How can a nanobody grip a surface where small hydrophobic side chains and an aromatic ring lie among charged groups and backbone atoms that need hydrogen-bond partners? That is the problem posed by this site on an OmpA-like domain-containing protein from Alphaproteobacteria. Every structure and outcome here is a computed prediction, and none has been tested in the laboratory.

Target sequence: MCENVAFTVYFEWDKSDLTAAAHDLIASAANKAQRCTITLATVTGYTDKSGSKRYNVGLSKRRAEIVRGELVSRGVNGGLITIDYKGESDPAVQTPDGAREPLNRRSAVFIQVR

Starting nanobody: QVQLQESGGGLVQAGGSLRLSCTTSGFNVSNYAISWFRQAPGEEREFVGAIVVIIDRTYYADSVKGRFTISRDNAKNTFYLQMNSLKTEDTAVYYCAAVSLAFLKIFNSKAYAYWGQGTQVTVSS

Backbone model:
């Protein structure tokens, strides 16, 4: 049975490097999705509210890009992957401006399969 | 497939302590938040707290901060809610629930797809 795959990877403060947990999760998701025909994937990057909004747009882009790169390295066709990045907009947890929040430092991934 | 089962509810005097357990199966905890909600008669379900294992973080409602602690048994799929300094206002049915981190609305009970059956906690004065 082919089911779409959705998951989220998390980042340390001010970093876009993939943690060991993120690598494992991406590997598992890529393997599961590749048992089916992948039709589309989206990767959306986010930050917490620490730092400037402009800086965080760039950081969220880097977080989305590193995840896309890992998916490609595991055999997902890069032409099927769409990147989006929200900076500190659309947080998972509302916080005061300036706050560090691990749950908001993330890239959300959706892989559509047929 | 995804299953959650609470236990450990009961009657306790105000000022006392109680530990609830939530046994989970059928999902990878790295993909989910495990949360506790409570519901008093005639009221809506209220967020109590959550644990997000993949980032090693806990979150609590203001009404329980400093009194309640969520933890996990690393060797088992069991999560605990340790409730200290209990008040009569804590009387409720307590539920554990799971939400996928892909949807990430951990405070909103309507986002949760999987629920336990609940365990009654009654705090007497």
């Amino acid at each position: 049975m082919c089911e779409n795959v959705a998951f989220t990877v998390y980042f340390e403060w001010d970093k876009s490097d993939l943690t060991a947990a993120a690598h494992d999760l991406i590997a598992s998701a890529a393997n599961k999705a590749q048992r089916c025909t992948i039709t589309l994937a989206t990767v959306t990057g986010y930050t917490d509210k620490s730092g400037s909004k402009r800086y965080n747009v760039g950081l969220s882009k880097r977080r989305a890009e590193i995840v896309r790169g890992e998916l490609v390295s595991r055999g997902v066709n890069g032409g099927l992957i769409t990147i989006d990045y929200k900076g500190e907009s659309d947080p998972a947890v509302q916080t005061p401006d300036g706050a560090r929040e691990p749950l908001n430092r993330r890239s959300a991934v959706f892989i559509q399969v047929r | 497939q995804v299953q959650l089962q609470e236990s450990g509810g009961g009657l306790v005097q105000a000022g006392g302590s109680l530990r609830l357990s939530c046994t989970t199966s059928g999902f990878n905890v790295s993909n989910y938040a495990i949360s506790w909600f409570r519901q008093a008669p005639g009221e809506e379900r209220e967020f109590v707290g959550a644990i997000v294992v993949i980032i090693d973080r806990t979150y609590y409602a203001d009404s329980v901060k400093g009194r309640f602690t969520i933890s996990r048994d690393n060797a088992k799929n069991t999560f605990y809610l340790q409730m200290n300094s209990l008040k009569t206002e804590d009387t409720a049915v307590y539920y554990c629930a799971a939400v996928s981190l892909a949807f990430l609305k951990i405070f909103n009970s309507k986002a949760y797809a999987y629920w336990g059956q609940g365990t009654q906690v009654t705090v007497s004065s």

At the start, the nanobody's CDR2 loop meets target Tyr10, Glu101, Pro102 and Leu103, while CDR3 reaches from the target strand bearing Ala6 and Thr8 to the loop bearing Ala92 and Val93. All mutations are in the binder, and each variant is compared with its parent, the best design so far.

The mutation p.Ile54Asp gives a poorer predicted binder. In the parent, this CDR2 isoleucine rests against target Tyr10, whereas the variant cannot be placed reliably on the target. A carboxylate is costly to strip of water and probably makes a poor partner for the ring.

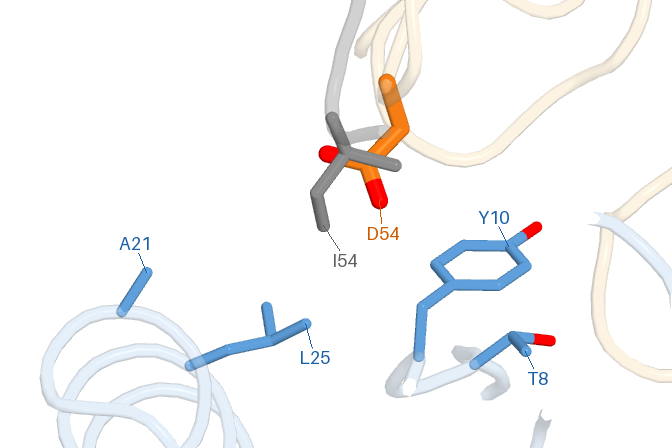
The p.Ile54Asp site with target Thr8, Tyr10, Ala21 and Leu25, showing the old side chain in gray, the new in orange and target residues in blue. In every panel, a dashed line is a polar contact in that particular model; some don't hold up in repeat predictions, and the text doesn't count them.

Combining p.Asn31Asp and p.Leu104Met also yields a poorer predicted binder. Binder Asn31 in CDR1 only grazes target Leu25, and binder Leu104 in CDR3 lies against target Ala92. The variant's binding geometry is uncertain, so neither the added charge nor the more flexible methionine can be singled out.

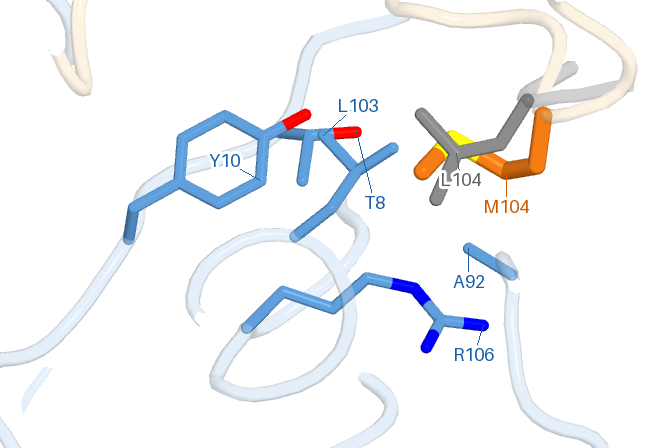
The p.Leu104Met site with target Thr8, Tyr10, Ala92, Leu103 and Arg106.

With p.Ile55Thr, the nanobody is a poorer predicted binder. This CDR2 isoleucine nestles among target Tyr10, Pro102 and Leu103. Threonine keeps the branched shape but is smaller and polar, so it plausibly fills this hydrophobic niche less well, although its own contacts are unresolved.

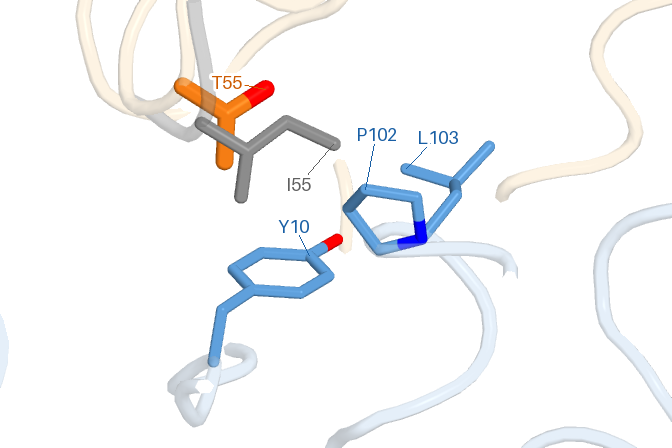
The p.Ile55Thr variant laid onto the parent's pose, with target Tyr10, Pro102 and Leu103.

In CDR3, p.Ala102Val makes a poorer predicted binder. The parent's alanine sits against target Ala6, and no dependable complex emerges with valine. There may be too little room for a branched side chain so close to the target strand.

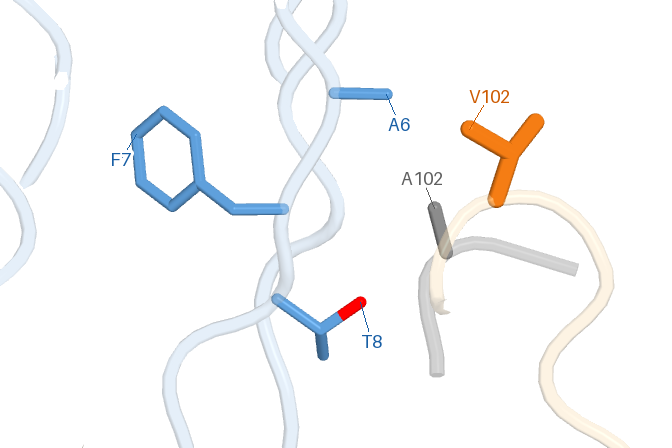
The p.Ala102Val site beside target Ala6, Phe7 and Thr8.

The p.Tyr59Trp variant is a poorer predicted binder. This CDR2 tyrosine hydrogen-bonds to target Glu101 while leaning on both that residue and target Leu103. The variant has no reliable placement, but a larger ring with its donor in a different position may be unable to do both jobs.

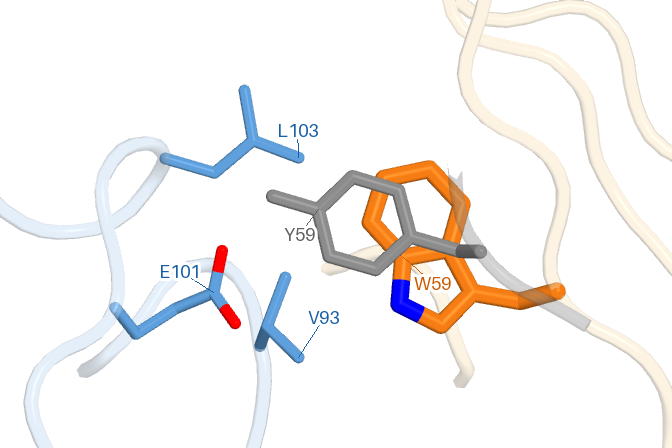
The p.Tyr59Trp site with target Val93, Glu101 and Leu103.

Together, p.Ile55Asp and p.Leu104Met produce a poorer predicted binder. The parent's isoleucine contacts target Tyr10, Pro102 and Leu103, and its leucine contacts target Ala92; where their replacements sit is uncertain. A penalty for charge at position 55 would agree with the threonine result, but methionine may contribute too.

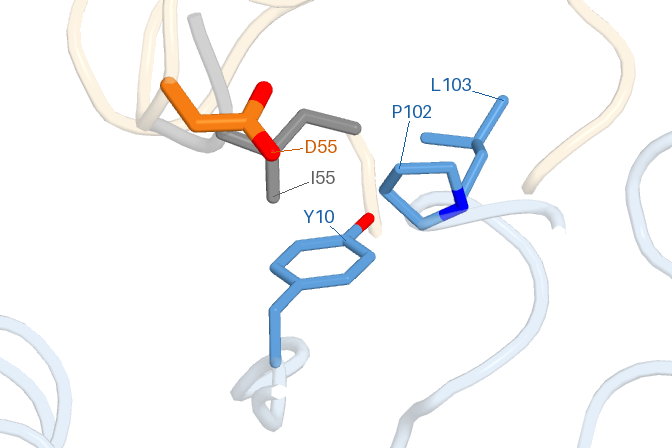
The p.Ile55Asp site, with the variant laid onto the parent's pose, near target Tyr10, Pro102 and Leu103.

The pair p.Leu104Glu and p.Ile106Phe gives a poorer predicted binder, so the starting design remains the parent. Binder Leu104 covers target Ala92, and binder Ile106 touches target Val93 and Leu103. Either charge or bulk could disturb this nonpolar patch, and without a trustworthy model of the variant the cause stays open.

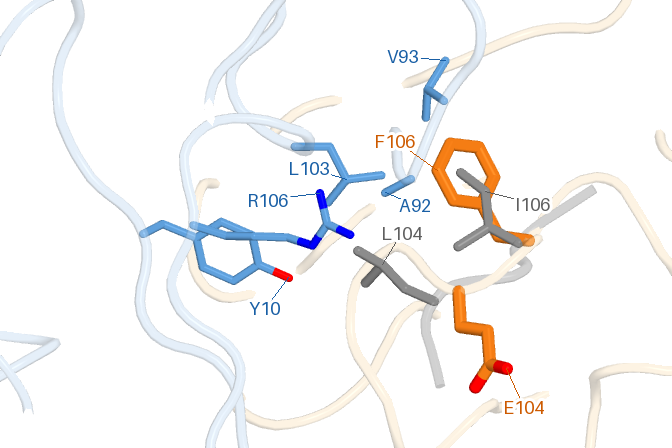
The p.Leu104Glu and p.Ile106Phe variant laid onto the parent's pose, with target Tyr10, Ala92, Val93, Leu103 and Arg106.

The mutation p.Ile106Leu gives a far better predicted binder, which becomes the parent. Leucine keeps the contacts with target Val93 and Leu103, and its backbone now hydrogen-bonds to that of target Ala92. Binder Lys105 also gains a hydrogen bond to the backbone of target Asp90, though it comes near the like charge of target Arg106. Moving the side chain's branch one carbon outward may let CDR3 settle closer to the target loop without giving up hydrophobic contact.

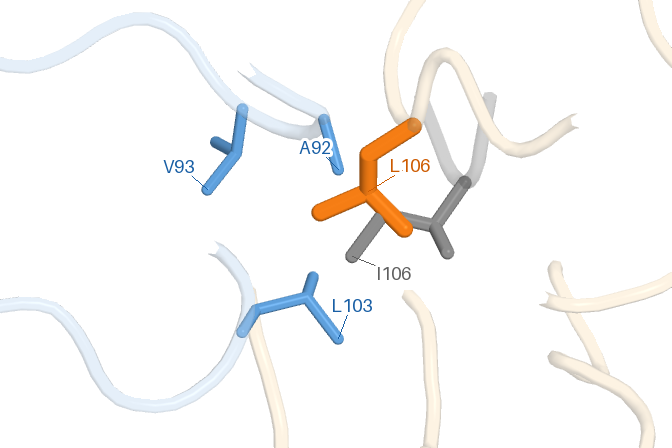
The p.Ile106Leu site with target Ala92, Val93 and Leu103.

Adding p.Tyr59His and p.Leu104Phe makes a far poorer predicted binder. Histidine keeps none of tyrosine's steady contacts with target Glu101 and Leu103. Binder Leu104 touches target Ala92 and Leu103 in this parent, but phenylalanine retains only Ala92. Binder Leu106 also loses target Leu103, and binder Phe107 loses target Val93. The disturbance spreads beyond the mutated positions and cannot be assigned to either alone.

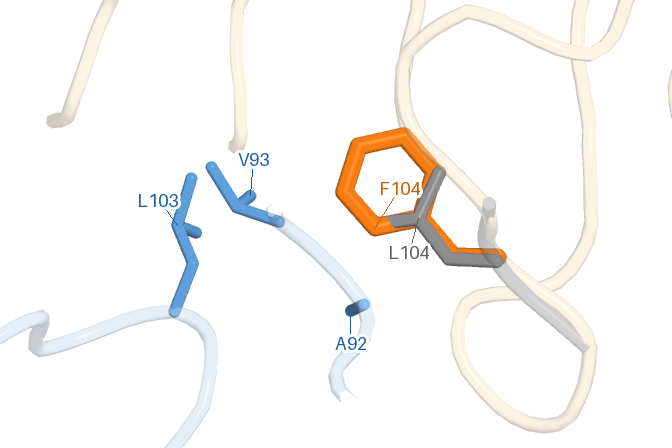
The p.Leu104Phe site with target Ala92, Val93 and Leu103.

With p.Phe107Arg, the nanobody is a better predicted binder, and the mutation is carried forward. Phenylalanine lies against target Val93, whereas arginine only brushes it, so the contacts do not explain the gain. One possibility is that a water-loving side chain suits this edge of the interface.

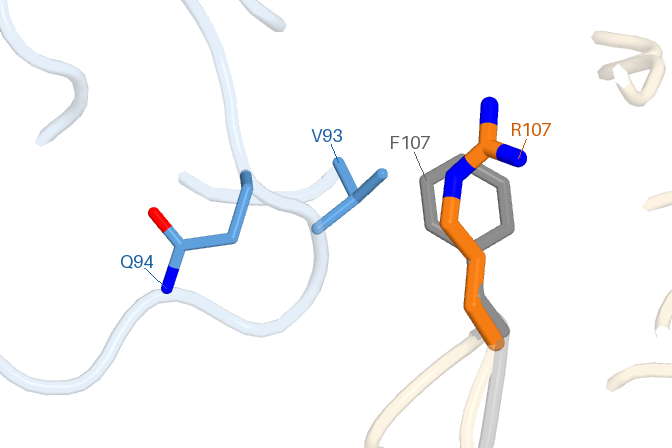
The p.Phe107Arg site beside target Val93 and Gln94.

The variant carrying p.Asn31Ile and p.Arg57Gly is a much poorer predicted binder. Isoleucine, like the asparagine before it, merely skims target Ala6, Phe7 and Leu25, while glycine gives up arginine's contact with target Pro102. That loss, perhaps with a looser CDR2, is the likelier cause, though neither mutation is tested alone.

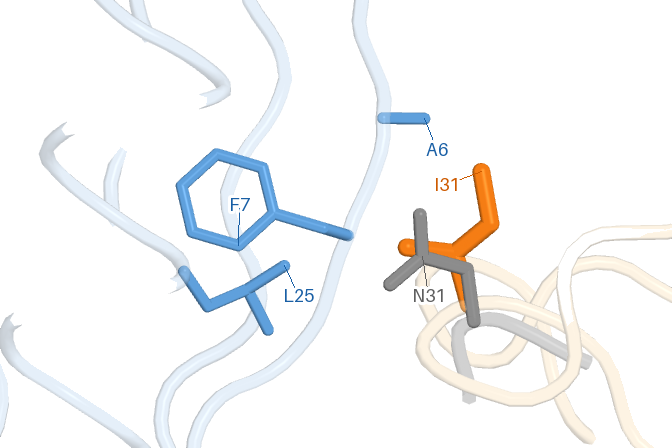
The p.Asn31Ile site with target Ala6, Phe7 and Leu25.

Introducing p.Tyr59Gln results in a far poorer predicted binder. Glutamine still hydrogen-bonds to target Glu101 and touches target Leu103, but no longer lies snugly against the glutamate. Target Leu103 gains a contact with binder Arg57 and loses those with binder Leu104 and Leu106. The hydrogen bond thus seems insufficient, and the tyrosine ring may help organize the surrounding packing.

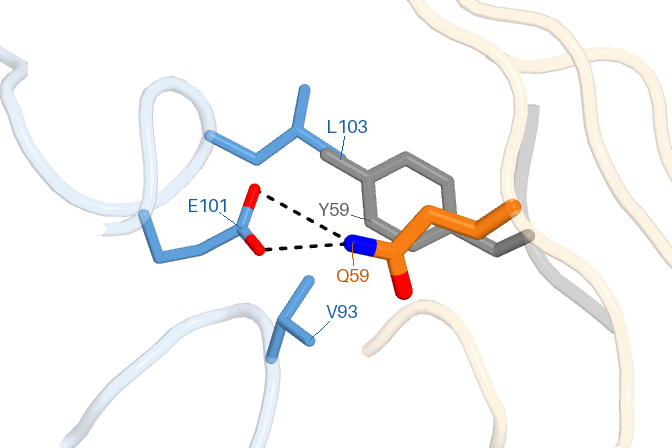
The p.Tyr59Gln site with target Val93, Glu101 and Leu103.

In CDR3, p.Leu101Phe with p.Phe103Tyr yields a far poorer predicted binder. Binder Leu101 makes a backbone hydrogen bond to target Thr8 and rests on target Tyr10, while binder Phe103 meets target Ala6 and Phe110. The variant cannot be positioned with confidence. Both replacements are larger, and either might crowd the target's strands.

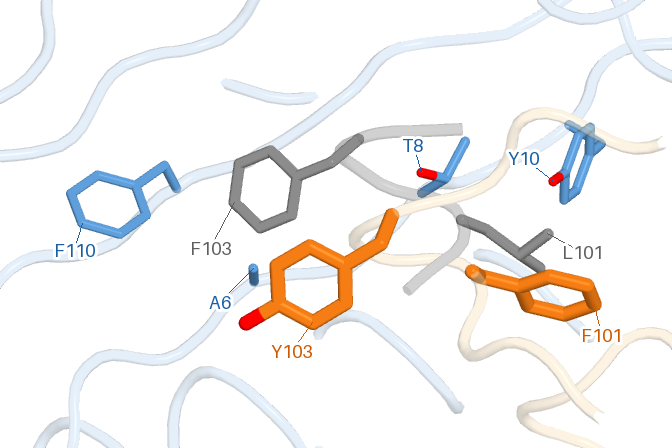
The p.Leu101Phe and p.Phe103Tyr sites with target Ala6, Thr8, Tyr10 and Phe110.

The p.Val52Phe variant is a much poorer predicted binder. This CDR2 valine touches target Leu103, which several other binder side chains already surround. No reliable arrangement is found with phenylalanine, whose ring probably needs more space than that cluster allows.

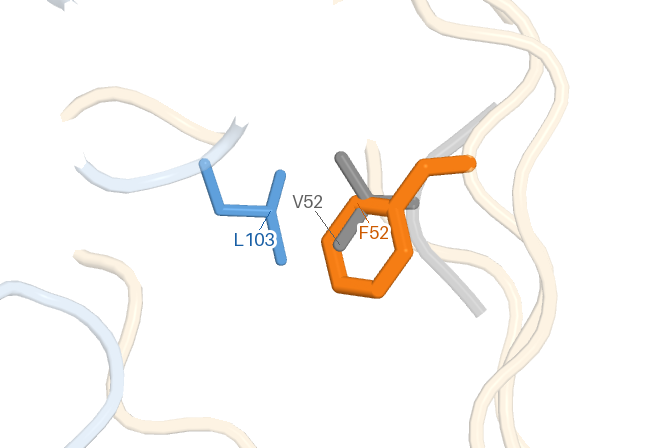
The p.Val52Phe site beside target Leu103.

From p.Tyr59Arg comes a far poorer predicted binder. Arginine could in principle pair with target Glu101, yet no dependable interface replaces tyrosine's contacts with that residue and target Leu103. Taken with the tryptophan, histidine and glutamine variants, this suggests that the position favors tyrosine's particular combination of ring and hydroxyl.

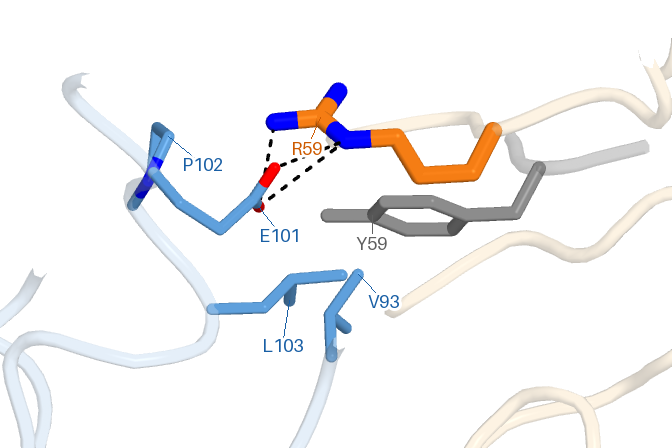
The p.Tyr59Arg site with target Val93, Glu101, Pro102 and Leu103.

Combining p.Asn31Leu and p.Ser100Asn gives a better predicted binder, and both are kept. Leucine turns a glancing approach to target Leu25 into close contact. At binder position 100, where serine scarcely reaches target Ala6, asparagine lies against it and hydrogen-bonds to its backbone. These gains appear to outweigh binder Ala102's lost contacts with target Ala6 and Phe7, although each mutation's share is unknown. Hydrophobicity alone seems not to secure the Leu25 contact, since isoleucine at position 31 only skims it.

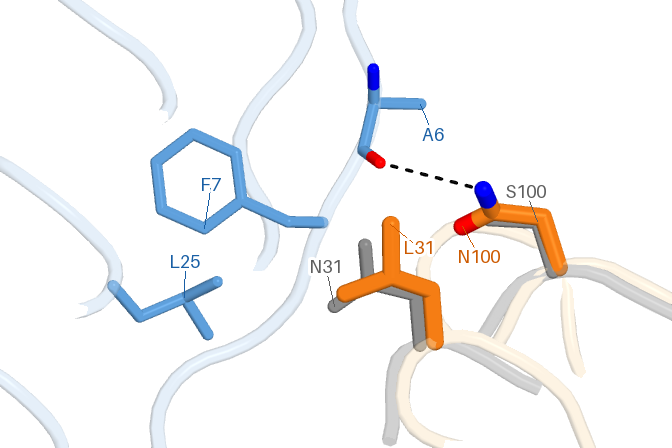
The p.Asn31Leu and p.Ser100Asn sites with target Ala6, Phe7 and Leu25.

The best design overall carries p.Asn31Leu, p.Ser100Asn, p.Ile106Leu and p.Phe107Arg, and is a far better predicted binder than the start, with a confidently modelled interface.

Final nanobody: QVQLQESGGGLVQAGGSLRLSCTTSGFNVSLYAISWFRQAPGEEREFVGAIVVIIDRTYYADSVKGRFTISRDNAKNTFYLQMNSLKTEDTAVYYCAAVNLAFLKLRNSKAYAYWGQGTQVTVSS

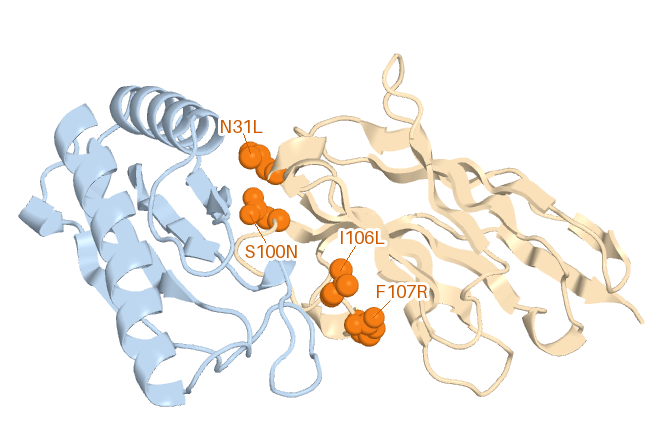
The whole final complex, with the target in pale blue, the binder in pale orange and the side chains that differ from the start as orange spheres.

For this target, the predictions favor medium-sized aliphatic side chains around target Tyr10 and Leu103, supplied by binder Val52, Ile54, Ile55, Leu101, Leu104 and Leu106. Beside them, binder Tyr59 offers a ring and a hydrogen bond to target Glu101, and binder Arg57 forms a salt bridge with the same glutamate while touching target Pro102. Binder Phe103 covers target Ala6 and Phe110, and binder Leu31 extends the hydrophobic contact to target Leu25.

The predictions also favor hydrogen bonds involving the backbone. Binder Asn100, Leu101 and Ala102 make them along the target strand at Ala6 and Thr8, and binder Lys105 and Leu106 make them along the target loop from Asp90 to Ala92, where the lysine also pairs with the aspartate's charge. In the binder, leucine is preferred to isoleucine at 106, and arginine to phenylalanine at 107. The changes to avoid, by these predictions, are polar or charged side chains at 54 and 55, extra bulk at 52 and 102, and replacement of Tyr59. Evidence from paired mutations also counsels against glycine at 57, larger side chains at 101, 103 and 106, and departures from leucine at 104.